# Side-chain swaps in a minibinder against an MPN domain-containing protein

The target is an MPN domain-containing protein from Candidatus Hadarchaeia.

Target sequence: MKLRIKSSDIRKIEGHALESFPNECVGLMIGKTQKNVFETIEVVRAKNTLNSPVAFEADPQFVYDVYKDAEKRGLQLIGIYHSHPNLRAYVSARDAEFMKFWGRLVWLILGVGRDEIVERKAFMMKDGKVYEVEVEIVGS

Starting minibinder: RKELYKRKFPDYVFIEERVKPLEDGDEWVTAIFRSKKTGQLYSLTYIATKNGRRLPAGFVPVR

All structures and outcomes here are computed predictions, and none has been checked by experiment.

## 1. L44I and I47V

This mutant comes out level in the prediction with the starting design, which remains the reference. Binder residue 44 trades target F101 for F98 and W102, while V47 keeps target Y64 and also touches P60. Both swaps preserve a branched hydrocarbon side chain, which probably explains why this greasy surface tolerates them.

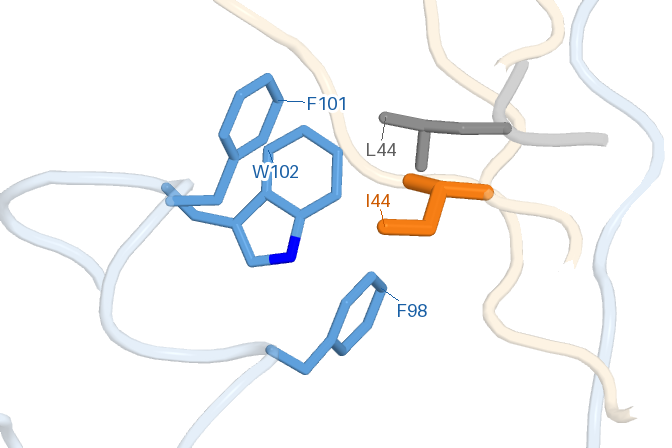
Binder swap L44I near target F98, F101 and W102, with the old side chain gray, the new one orange and target residues blue. Here and below, any dashes link polar atoms that lie close in one sampled model; the description keeps to bonds found in a majority of the models.

## 2. D26T and P56S

The pair comes out behind in the prediction, and the model cannot place the binder reliably. In the reference, binder D26 hydrogen-bonds to target Y64 and forms a salt bridge with K68, while binder P56 nestles against target I80, W102 and L105. Threonine lacks the charge, and serine offers that hydrophobic pocket little, so either could be responsible.

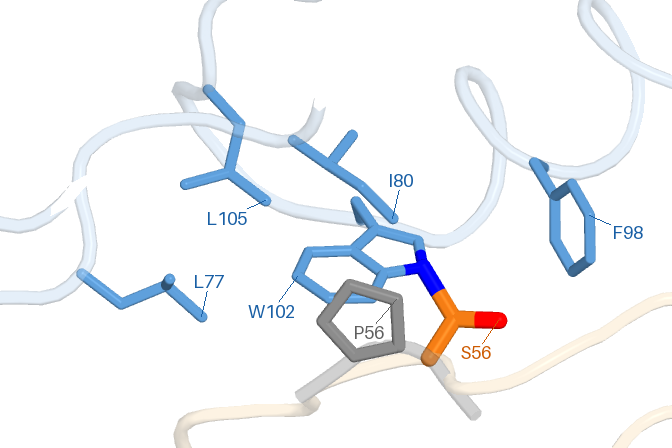
Binder swap P56S beside target L77, I80, F98, W102 and L105.

## 3. G58N and F59T

The prediction is essentially unchanged, so neither swap is kept. On the binder's last strand, N58 hydrogen-bonds to target E57, which glycine only grazed. Binder T59 still touches target F98 but loses the backbone hydrogen bond to R94. Gain and loss may cancel.

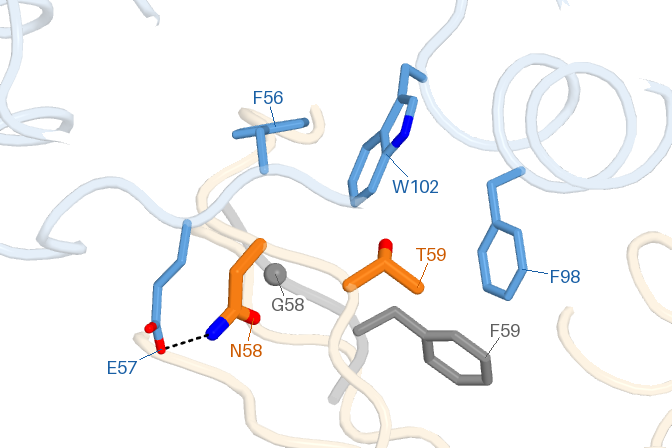
Binder swaps F59T and G58N with target F56, E57, F98 and W102.

## 4. F9Y and S35N

This mutant comes out ahead in the prediction and becomes the reference. Binder F9, in the loop after the helix, lay against target F101. Tyrosine keeps that contact, reaches K100 and hydrogen-bonds to the backbone of E97. Binder Y12 also gains a hydrogen bond to target E97, and a like-charge approach between binder D11 and that glutamate disappears.

Residue 35 has no steady target contact before or after, so the added hydroxyl is the likelier contributor, though it is not tested alone.

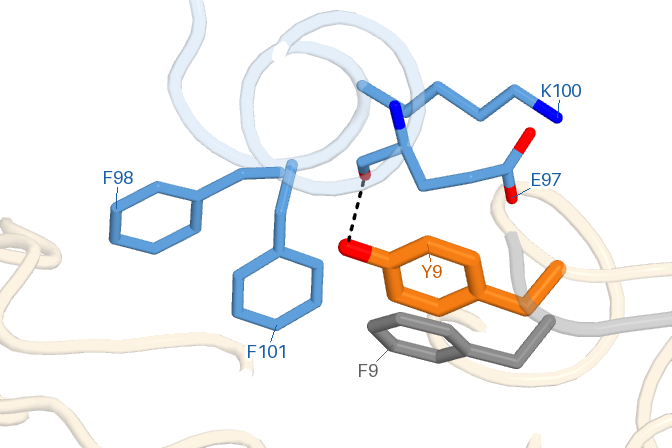
Binder swap F9Y among target E97, F98, K100 and F101.

## 5. Y9R and I47W

These swaps land far behind in the prediction, with no dependable binding arrangement. Arginine removes the binder ring that lay against target K100 and F101. Tryptophan puts a much larger group where binder I47 met target P60 and Y64. Lost packing and crowding are both plausible causes.

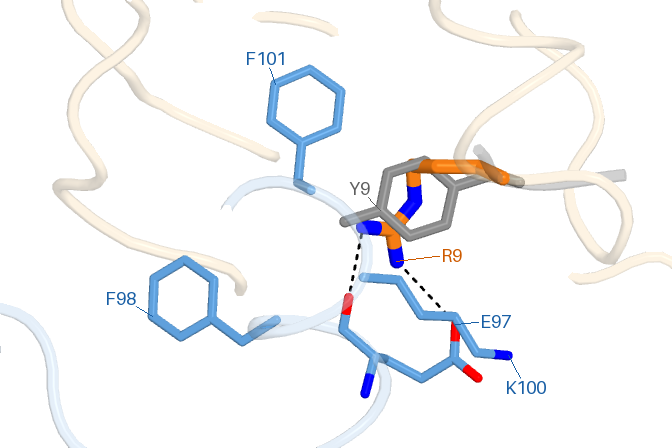
Binder swap Y9R alongside target E97, F98, K100 and F101.

## 6. I47F and N51V

The mutant comes out far behind in the prediction, and its docking is again uncertain. Binder N51, in a loop, only brushed target Y67, so suspicion falls on position 47. Valine was tolerated there, whereas both mutants with an aromatic lose their placement. The space beside target P60 and Y64 seems too tight for a large ring.

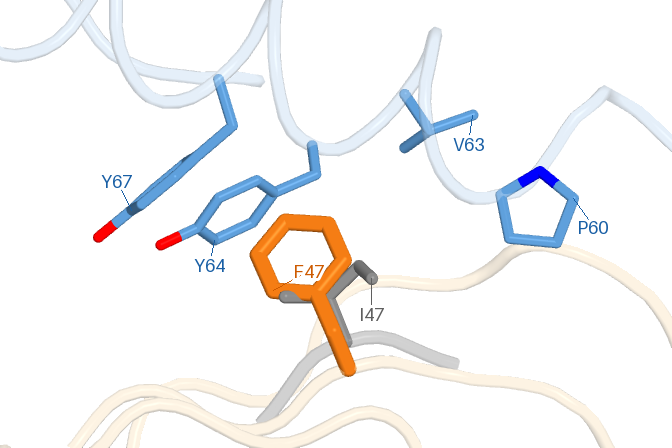
Binder swap I47F facing target P60, V63, Y64 and Y67.

## 7. Y42W and A57V

Together these come out far ahead in the prediction, giving a new reference. Binder Y42 had no steady partner, but tryptophan lies against target R94, and a broad ring is a good match for arginine. Binder V57 preserves alanine's backbone-to-backbone hydrogen bond with target A58 and its contact with P60, while extending to V63.

Nearby, binder R53 and R54 gain hydrogen bonds to target Q76 and W102, respectively. Both swaps appear to fill unused space, and they may share the credit.

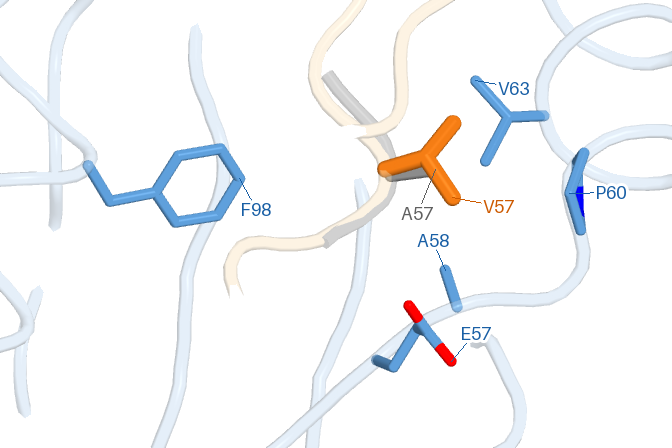
Binder swap A57V with target E57, A58, P60, V63 and F98.

## 8. N35D and V57A

The prediction puts this mutant far behind. Binder A57 still pairs with the backbone of target A58 and touches P60, but no longer reaches V63. Binder residue 35 stays away from the target. Since W42 is still present, the result suggests that valine's extra bulk matters, although an indirect effect of the new charge cannot be excluded.

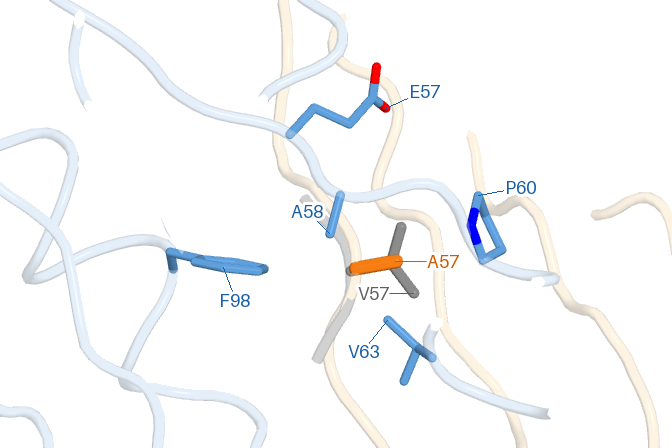
Binder swap V57A with target E57, A58, P60, V63 and F98.

## 9. Y9R and E23Y

This combination also finishes far behind in the prediction. Binder R9 keeps the hydrogen bond to target E97's backbone and adds a salt bridge to its side chain, but gives up K100 and F101. Binder Y23 retains its backbone hydrogen bond to target Y64 while losing the packing against it.

A salt bridge seems a poor exchange for these contacts. Still, the binder docks with R9 here, which points to W47 as a cause of the uncertain placement in mutant 5.

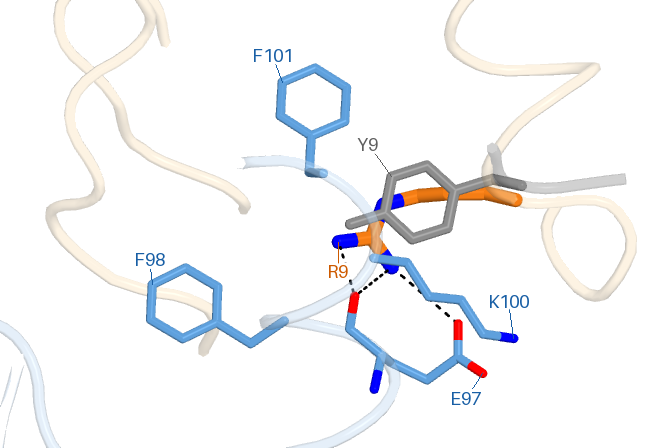
Binder swap Y9R next to target E97, F98, K100 and F101.

## 10. W28Q and Y46F

The mutant comes out ahead in the prediction and takes over as the reference. Binder Q28 touches target P60 as tryptophan did, and binder F46 keeps tyrosine's partners, target F101 and W102. Elsewhere, binder D26 regains its salt bridge with target K68 and binder P56 reaches target W107, while the new hydrogen bonds from mutant 7 drop out.

Removing a hydroxyl may suit the aromatic patch, but the contacts do not clearly explain the gain.

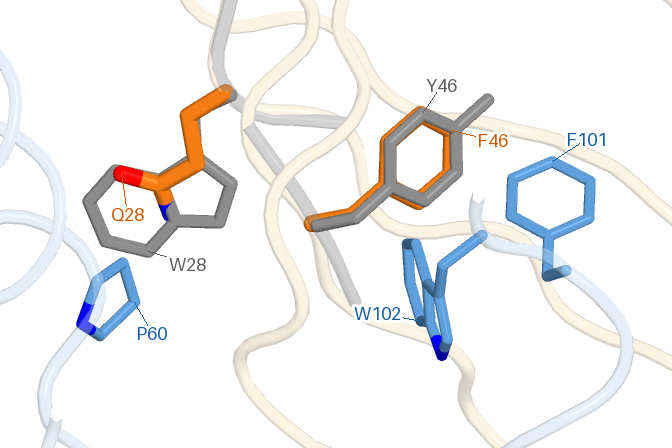
Binder swaps Y46F and W28Q with target P60, F101 and W102.

## 11. Y5H and P56T

These swaps come out far behind in the prediction. Binder P56 sat among target I80, F98, W102, L105 and W107. Threonine keeps F98 and W102 and hydrogen-bonds to F101's backbone, but loses the rest of the pocket. As with serine, a polar side chain seems a poor substitute for proline's rigid, nonpolar ring.

The binder helix suffers too: H5 loses tyrosine's contact with target F101, and binder L4 and K8 also let go of it.

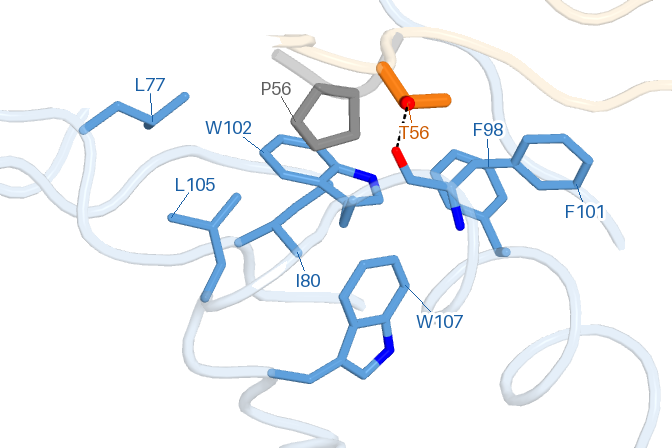
Binder swap P56T amid target L77, I80, F98, F101, W102, L105 and W107.

## 12. L22W and F59V

In the prediction, the pair falls far behind. Binder W22 spreads beyond target Y64 to P60 and Q61. Binder V59 exchanges a backbone hydrogen bond to target R94 for one to F56, and touches W102 in place of E97.

Meanwhile, binder Y9 loses its hydrogen bond and binder D26 its salt bridge, suggesting a shift across the interface. The similarly sized threonine was tolerated at 59, so a smaller side chain there is unlikely to be the whole explanation.

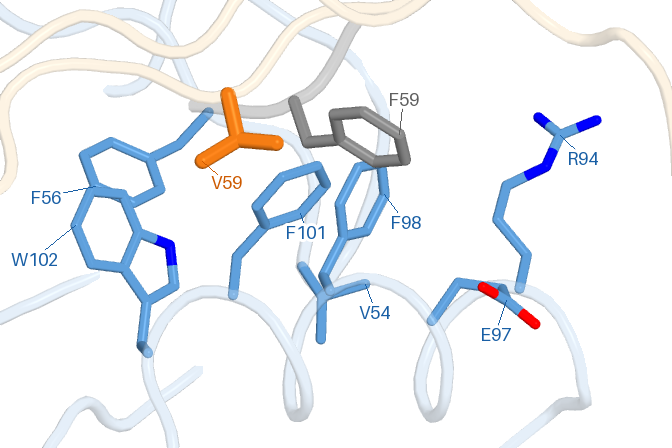
Binder swap F59V with target V54, F56, R94, E97, F98, F101 and W102.

## 13. Y5H and Q28N

This mutant comes out behind in the prediction. Binder H5 again makes no steady contact, and binder K8 and Y9 lose their holds on target F101 and the E97 backbone, respectively. The repeated pattern suggests that Y5 helps seat this end of the binder. Binder N28, shorter than the glutamine and tryptophan that both reached target P60, hardly gets there.

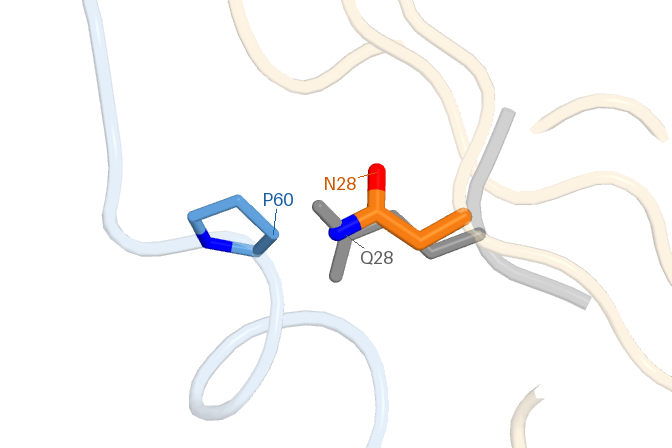
Binder swap Q28N beside target P60.

## 14. L22Q and L55E

The result is far behind in the prediction, and the model settles on no trustworthy complex. Binder L22 rested against target Y64, and binder L55 against target Y67 and L77. Both swaps put polar groups on hydrophobic surfaces, and burying glutamate's charge would probably be especially costly.

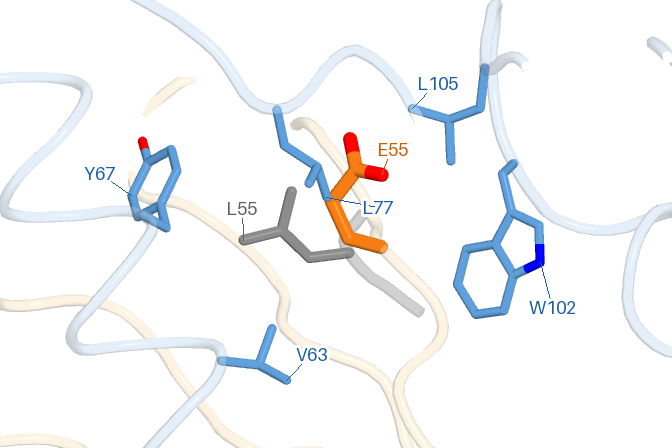
Binder swap L55E, overlaid on the reference's pose, with target V63, Y67, L77, W102 and L105.

## 15. L55F and F59M

These two come out far behind in the prediction. Binder F55 keeps leucine's partners, target Y67 and L77. Binder M59 still touches target E97 and F98 and adds F101, but loses the backbone hydrogen bond to R94.

Binder L4, Y5 and K8 all leave target F101, which binder Y12 and F33 now touch. Even swaps that stay hydrophobic can apparently reseat the binder, though which one does so is unclear.

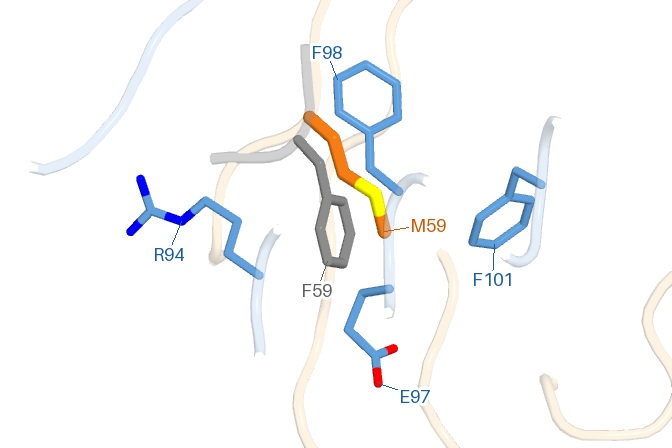
Binder swap F59M near target R94, E97, F98 and F101.

## 16. Y9M and R53M

The double methionine mutant ends up behind in the prediction. Binder M9 only skims target E97, losing tyrosine's hydrogen bond and its contacts with K100 and F101. As with R9, binder Y12 loses its bond to target E97, and binder D11 comes near that like charge again. Binder M53 touches target Y67 but forfeits arginine's hydrogen bond to the L77 backbone. The new nonpolar contact probably cannot cover these losses.

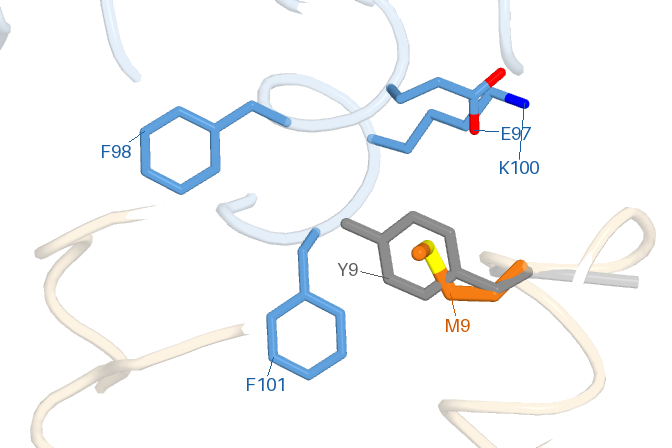
Binder swap Y9M with target E97, F98, K100 and F101.

## 17. E23I and T49Y

This mutant comes out far behind in the prediction. Binder I23 keeps the same contacts with target Y64 as glutamate. Binder Y49 leaves target Y67 for Y64 and E71, hydrogen-bonding to the latter.

Around them, binder D24 loses its salt bridge with target K68, binder I47 leaves target P60, and binder R53 loses its bond to target L77. The larger ring may be pushing the sheet out of position, though the missing charge at 23 could also matter.

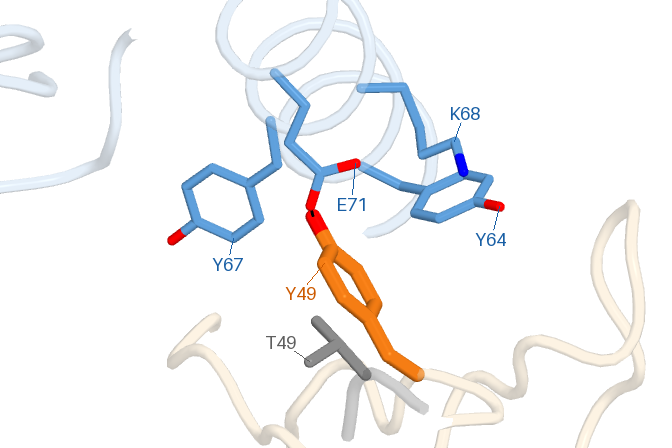
Binder swap T49Y facing target Y64, Y67, K68 and E71.

## What the predictions favor against this target

The best design is mutant 10, which carries F9Y, W28Q, S35N, Y42W, Y46F and A57V. It comes out far ahead of the start in the prediction, with a confidently modelled interface.

Final sequence: RKELYKRKYPDYVFIEERVKPLEDGDEQVTAIFRNKKTGQLWSLTFIATKNGRRLPVGFVPVR

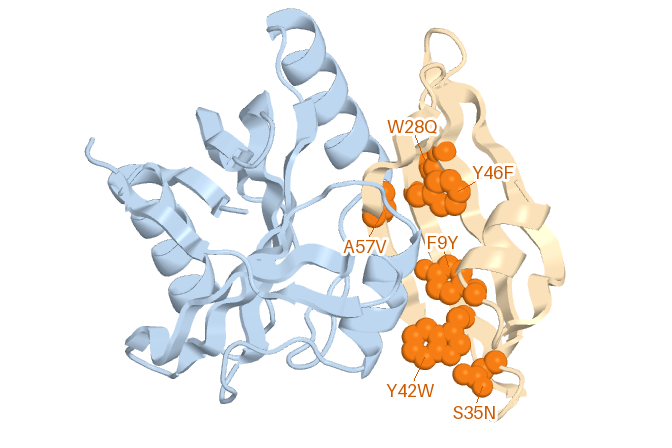
The whole final complex, with the target pale blue, the binder pale orange and side chains that differ from the start as orange spheres.

The predictions favor close-fitting nonpolar contact in two regions. Around target F98, F101 and W102, that means binder L4, Y5, L44 and F46, with P56 in the adjoining pocket. Along the target helix bearing P60, V63, Y64 and Y67, it means medium-sized side chains: leucine at binder 22 and 55, isoleucine or valine at 47, and valine at 57, whose backbone pairs with target A58.

Around these regions, the favored design has binder Y9 offering both a ring and a hydroxyl, W42 against target R94, and Q28 reaching target P60. It also keeps binder D24 and D26 opposite target K68, and binder R53 and R54 bonded to the target's backbone.

Since the swaps come in pairs, individual blame is tentative. The predictions nonetheless argue against large rings at binder 22, 47, 49 and 55, polar residues at 55 and 56, histidine at 5, alanine at 57, and arginine or methionine at 9. They also disfavor gaining a local contact at the cost of established ones elsewhere on the interface.